Client: What is the target, and where is its site?

Consultant: It is an MftR C-terminal domain-containing protein from Jatrophihabitans. The site combines a largely hydrophobic helical surface with loops that offer backbone groups and polar side chains.

Client: Here is the target sequence: MAYDAWSGPARALARAVDTAVRAALADDLAGFTDVATELRRVEPEVLAVLLGTMTQALLERTHPDGLDSDDAEQVLAACERAAVWYPGYERDVAVLALVGALGVHPGDDGQSGGTPRVAPAAVAEHGLLLVATLLPAPRDLAPLVDAALRELHRAQTVELP

And here is the starting design, a 63-residue minibinder: RKMEWGRLGYLGERPFFARLHERLLEILEEAEREGLSPEEVERRIKEAWRAFEDAVDEAVAAQ

In silico complex, binder last:
């Protein structure tokens, strides 16, 4: 029943992100790796905006007065502790994913001047780990994914002439 | 200092986060090219965070 309002590629994306986050919550390396591999077919900027939007929403709920660098360090420390099951965890990539999420806006058109040096797949994987770390409970995941997809969809629709 | 969500604070600081993100990408590229130690990478990342905080503080003081 989750994601029934979506169809085609958007529903597949929602289900894949949902499955990846749930695998991370379960310390399920094989499940996480399988879905993360499937997510490599998704346009990296779309996935980054989706995961960044989800991360921003979670941070707003846990830090309603705002976020400073000490708060960011605490989030990163929590993510590192939660990701001990994952041999692909790299603190520097987690920092990159978190700061990228804070700097992204759903309406961005991707006109940045640089090509990422860190593989987009690695950044996306760490974005999924951040979401899993920040998620208060598994039941909160589906509404979070749905809301972030609505923001992404609305931004794409508004940009059409 | 904390960024406020949903008001000029966070949205006004988004360009500063974007610049920090770019600097972090540069540091990781430097580390790969120059063979930097993990300690040197960490030091450059901490320096980038402090420069970001200083830039935000300066912008807030100018308001």
């Amino acid at each position: 029943m989750a994601y029934d309002a979506w169809s085609g590629p958007a529903r597949a994306l929602a289900r894949a992100v949902d499955t990846a986050v749930r695998a991370a919550l379960a310390d399920d390396l094989a499940g996480f790796t399988d879905v993360a591999t499937e997510l490599r077919r998704v346009e990296p900027e779309v996935l980054a905006v989706l995961l960044g939007t989800m991360t921003q929403a979670l941070l707003e709920r846990t830090h309603p007065d705002g976020l400073d660098s000490d708060d960011a360090e605490q989030v990163l420390a929590a993510c590192e502790r939660a990701a001990v099951w994952y041999p692909g965890y790299e603190r520097d990539v987690a920092v990159l994913a978190l700061v990228g999420a804070l700097g992204v806006h759903p309406g961005d058109d991707g006109q940045s001047g640089g090509t990422p040096r860190v593989a987009p797949a690695a950044v996306a994987e760490h974005g999924l780990l951040l979401v899993a770390t920040l998620l208060p409970a598994p039941r909160d995941l589906a509404p979070l994914v749905d809301a972030a997809l609505r923001e992404l969809h609305r931004a794409q629709t508004v940009e059409l002439p | 200092r904390k960024m406020e969500w949903g008001r000029l604070g966070y949205l006004g600081e988004r360009p500063f986060f974007a610049r920090l993100h770019e600097r972090l990408l540069e540091i990781l590229e430097e580390a790969e090219r120059e063979g930097l130690s993990p300690e040197e990478v960490e030091r450059r990342i901490k320096e980038a965070w402090r420069a970001f905080e200083d830039a935000v503080d300066e912008a807030v003081a100018a308001q």

Consultant: Every structure and outcome we discuss is a computed prediction, plausible but unverified by measurement. The starting design has no reliable placement on the target.

Client: In the first trial, is F17L + W49K a favourable change to the binder?

Consultant: No, it is predicted to be unfavourable. Neither version settles into a definite pose, so contacts cannot explain why. The starting design stays.

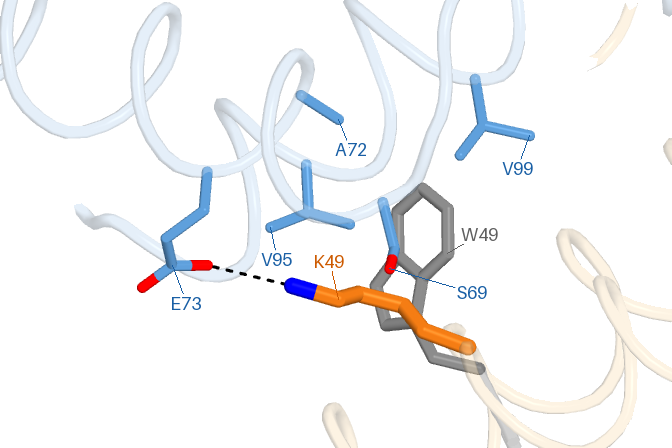
W49K near target S69, A72, V95 and V99, with the old side chain gray, the new one orange and target residues blue. The close-ups each come from a single predicted structure, whose polar contacts are dashed; a bond that most other predictions lack is treated as absent in the text.

Client: Is K2R + Y10W worth pursuing?

Consultant: Not for binding, which is predicted to be about the same. The edits preserve a positive charge in binder helix 1 and an aromatic ring in helix 2, and the placement remains uncertain. Neither is kept.

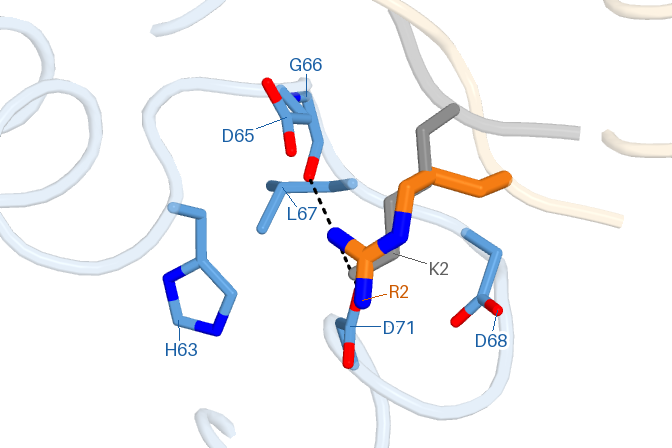
K2R near target D65, D68 and D71.

Client: Is the interaction likely to be reinforced by M3G + E13P?

Consultant: Yes, greatly, according to the prediction, and this becomes the best design so far. The binder now has a credible pose, yet its G3 only grazes target D65 and its P13 makes no lasting contact. Removing a bulky side chain or a negative charge near an acidic loop may help, but neither edit can be credited alone.

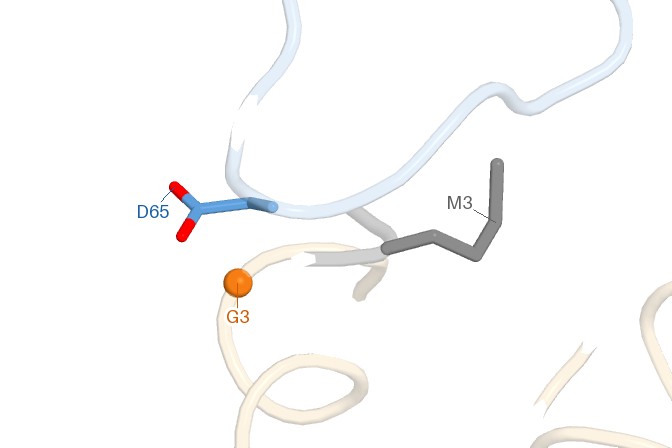
M3G near target D65, with the old binder laid onto the new pose.

Client: True or false: adding L25V strengthens binding.

Consultant: False; predicted binding gets weaker, and the edit is dropped. In binder helix 2, L25 rests against target L96, whereas the shorter valine hardly reaches target L96 and V118. Binder Y10 also loses its hydrogen bond to the backbone of target Q56. Looser packing may be the cost in this setting.

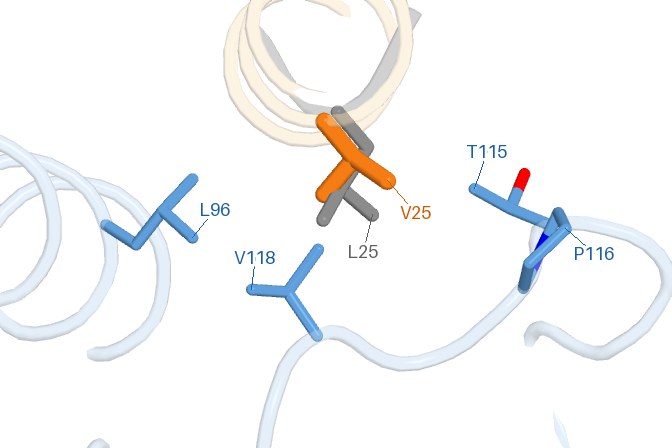
L25V near target L96, P116 and V118.

Client: Would you expect W49F to loosen the binder's hold?

Consultant: Yes, the modelled hold loosens sharply, so tryptophan stays. From binder helix 3, W49 lies against target D68, S69, A72 and V99; with phenylalanine, no dependable pose remains. This version of the binder seems to rely on the larger ring.

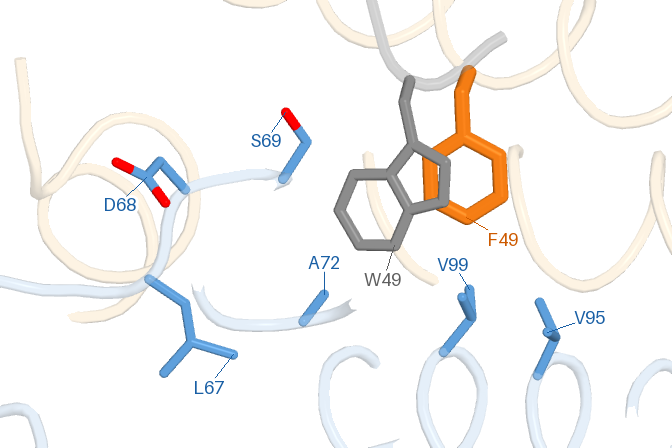
W49F near target D68, S69, A72 and V99.

Client: Could you say whether R14K + F17R + L24T + W49L is favourable?

Consultant: It is predicted to be very unfavourable and is discarded. Binder R14 hydrogen-bonds to target Q56 and the V104 backbone, binder F17 covers target L67 and L102, and binder L24 and W49 both meet target V99. After the edits, the placement becomes uncertain. Lost hydrophobic packing is a plausible cause, though the effects cannot be separated.

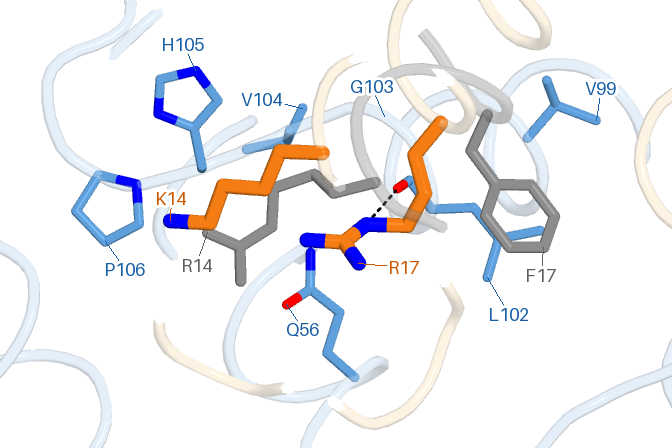
R14K + F17R near target Q56, L102, V104 and H105.

Client: Is the E53A variant worth pursuing?

Consultant: No, it is predicted to bind far worse. Binder E53 hydrogen-bonds to the side chain and backbone of target S69, while alanine makes no stable contact. Binder W5 also changes partners, and binder K2 loses its salt bridge to target D71. The hydrogen bonds apparently outweigh any repulsion between the glutamate and target D68.

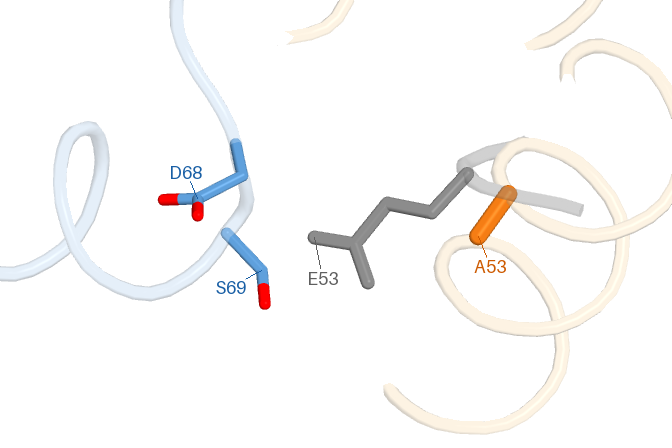
E53A near target D68 and S69.

Client: Is E42D likely to reinforce the interaction?

Consultant: No, it is predicted to undermine it, so glutamate stays. Neither side chain at this helix 3 position steadily touches the target. Binder Y10 loses its bond to the target Q56 backbone, but the local contacts don't explain the result.

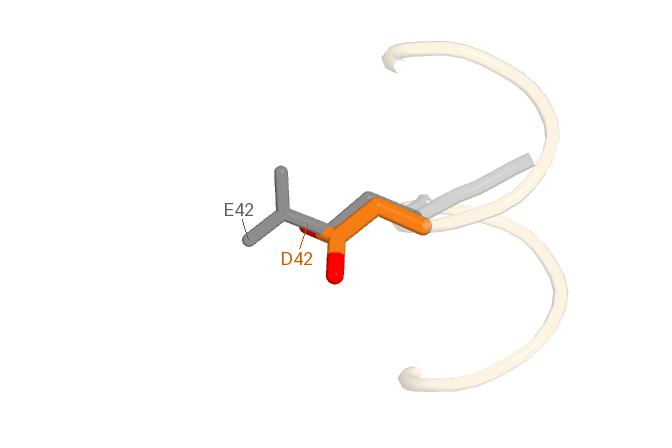
E42D, with no target residue close enough to be drawn.

Client: True or false: F17Y + L25V + W49F + E53D strengthens binding.

Consultant: True, predicted binding improves, making this the best design so far. Binder Y17 keeps the packing against target L67 and L102 and adds a hydrogen bond to the L67 backbone. Binder D53 retains both bonds to target S69 and now nestles against it. Binder F49 meets target S69, V95 and V99, while binder V25 makes only glancing contacts.

L25V and W49F each hurt alone, so context matters. The new hydroxyl or the shorter acid may seat the binder in a way that suits them. Binder Y10 again loses its bond to target Q56, so that bond appears dispensable.

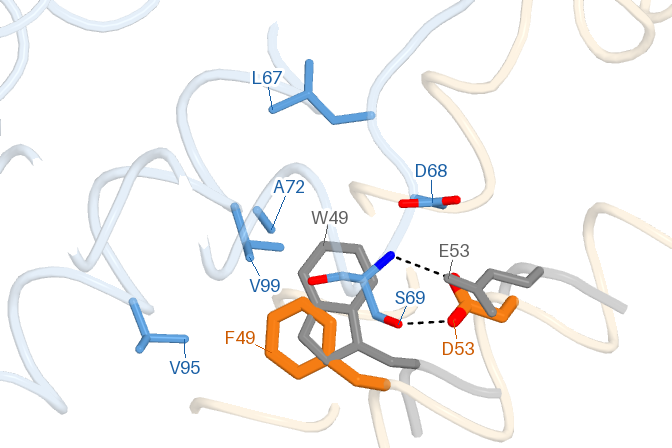
W49F + E53D near target D68, S69, V95 and V99.

Client: Would you expect P13M to loosen the hold?

Consultant: No, the computed hold tightens greatly, and this is now the best design so far. Binder P13 only brushes target G66, whereas methionine packs against it. Binder G6 gains a backbone-to-backbone hydrogen bond with target D65, and binder Y10 gains packing with target Q56 and E60, although binder R14 loses its bond to that glutamine. Methionine may both cover the loop better and suit the helix better than proline.

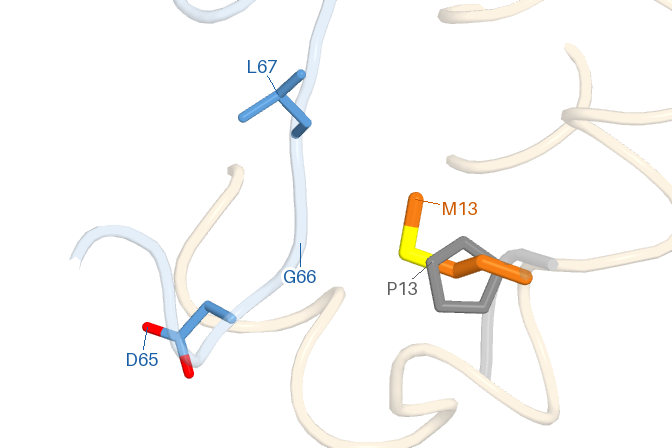
P13M near target D65, G66 and L67.

Client: Is Y17L + L20Y + L24V + V25L a favourable change?

Consultant: No, the prediction is strongly unfavourable, and none of it is kept. Leucine cannot make binder Y17's hydrogen bond to target L67. Binder L20 and L24, which both rest on target V99, become larger and smaller respectively. Any of these could spoil the fit, but the variant has no trustworthy pose to inspect.

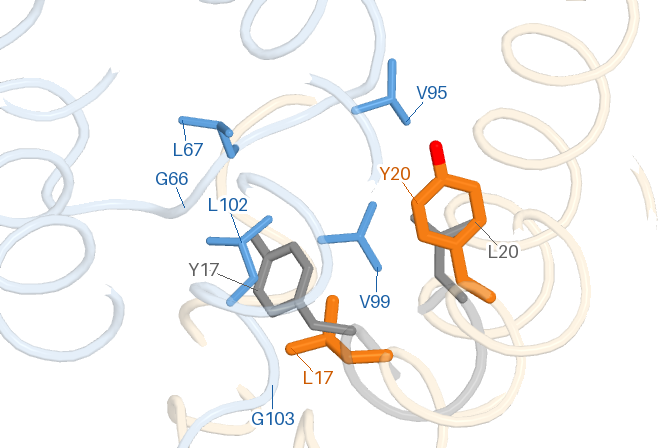
Y17L + L20Y near target L67, V99 and L102.

Client: Is E29R + D53N worth pursuing?

Consultant: Not for predicted binding, which is essentially unchanged, so neither edit is carried forward. Binder N53 keeps both hydrogen bonds to target S69, suggesting that they matter more than the charge. Binder position 29 merely trades a faint contact with target R117 for faint ones with T115 and P116.

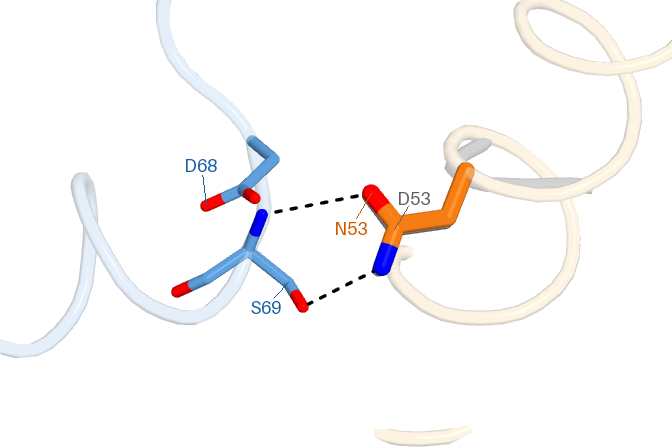
D53N near target D68 and S69.

Client: Is the interaction likely to be reinforced by L28F?

Consultant: No, it is expected to stay much as it is, and leucine remains. Both side chains lie against target D92 and L96, so the ring seems to add little. Elsewhere, binder Y10 gains contact with target L67, while binder G6 loses its bond to target D65.

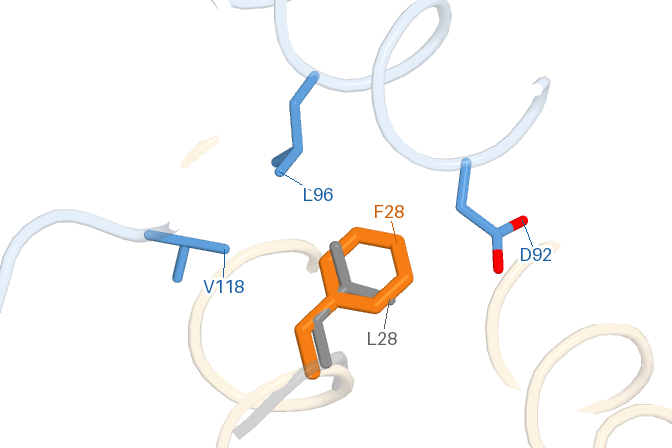
L28F near target D92, L96 and V118.

Client: True or false: R14A + A18G + L20F + L24H strengthens binding.

Consultant: False; modelled binding gets much weaker, and the set is dropped. Binder A14 loses arginine's hydrogen bond to target H105, though it makes a backbone bond with target V104. Binder G18 scarcely reaches target G103, where alanine sits snugly. Binder F20 and H24 still contact the helix around target V95, but binder H21 loses its packing with target L96 and V99, and binder G6 its bond to target D65. Together, the edits may unsettle helix 2 despite some new contacts.

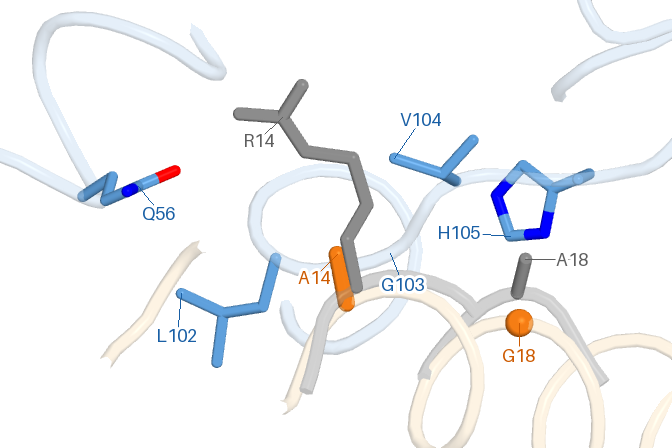
R14A + A18G near target G103, V104 and H105.

Client: Would you expect Y10W + A18F + F49L + F52R to loosen the hold?

Consultant: Yes, the predicted hold loosens greatly, so these are dropped too. Binder F49 packs against target S69, A72, V95 and V99, whereas leucine only skims target S69 and E73. Binder F18 has less contact with target G103 than alanine does, and binder G6 loses its bond to target D65. Binder W10 reaches more of the target and binder R52 bonds to the target L67 backbone, but these gains apparently cannot offset the losses.

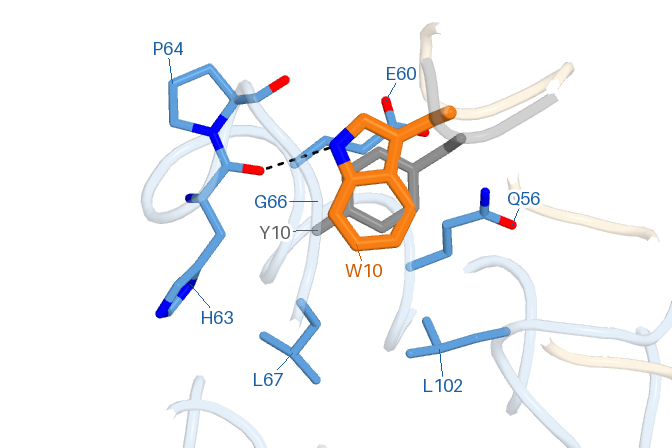
Y10W near target Q56, E60, H63 and L102.

Client: Could you say whether E29K is favourable?

Consultant: It is predicted to be neutral and is not kept. Binder E29 grazes target R117, while lysine leans on target P116. Both positive replacements leave the outcome about level, suggesting that charge matters little here.

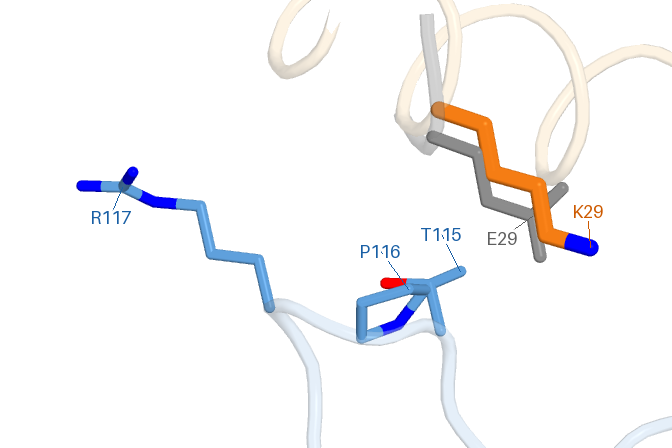
E29K near target T115, P116 and R117.

Client: Is Y17R + L20I worth pursuing?

Consultant: No, it is expected to bind far worse. Binder R17 exchanges the bond to target L67 for bonds to the backbones of target G100 and L102 and a salt bridge with target D108. Binder I20 retains little of leucine's contact with target V99. The pose shifts, and binder G6 and Y10 lose their bonds to target D65 and H63 respectively. The new polar contacts seem to come at the expense of the grip on that loop.

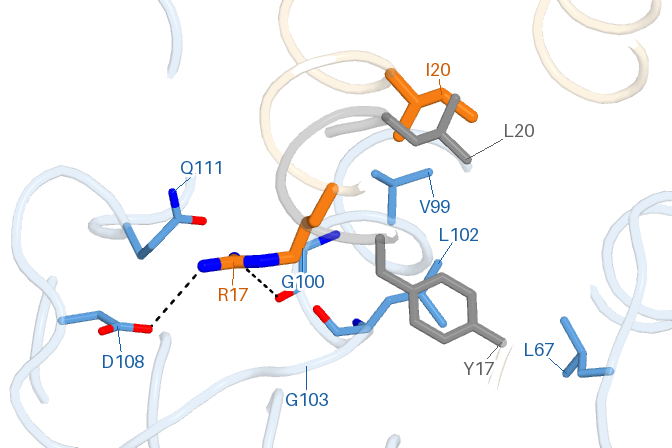
Y17R + L20I near target L67, V99, L102 and D108.

Client: Which design is best overall?

Consultant: The one obtained with P13M, which differs from the start by M3G + E13M + F17Y + L25V + W49F + E53D. It has a confidently modelled interface and is predicted to bind far better than the starting design.

Its sequence is: RKGEWGRLGYLGMRPFYARLHERLVEILEEAEREGLSPEEVERRIKEAFRAFDDAVDEAVAAQ

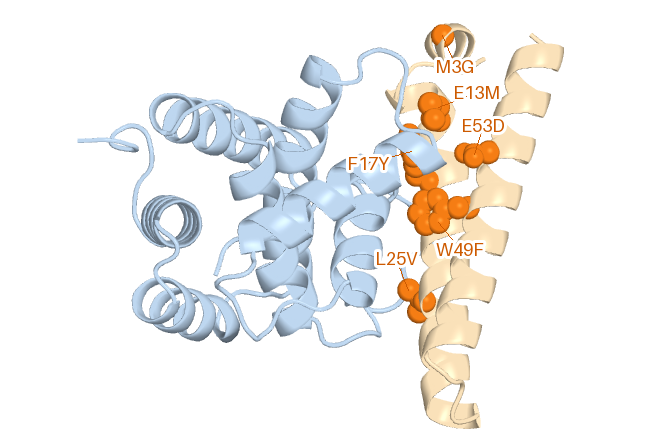
The whole final complex, with the target pale blue, the binder pale orange and side chains that differ from the start as orange spheres.

Client: What does this target want from a binder?

Consultant: The predictions favour hydrogen bonds along the target loop from H63 to S69. Binder Y10, G6 and Y17 bond to the backbones of target H63, D65 and L67 respectively. Binder position 53 needs a hydrogen-bonding partner for target S69, such as aspartate or asparagine. Methionine at binder position 13 covers target G66 and gives the clearest gain from a single edit, while binder K2 pairs with target D71.

They also favour closely fitted hydrophobic side chains, with binder L20, L24, L28 and an aromatic residue at 49 covering target V95, L96 and V99. Binder H21, the small A18 and R14 extend the interface toward target G103 and H105.

They argue against alanine at binder position 53 and against shrinking 25 or 49 in isolation. Every variant without an aromatic ring at 17 or 49 fares worse, though always alongside other edits. Extra bulk at 28 or a positive charge at 29 brings no predicted gain.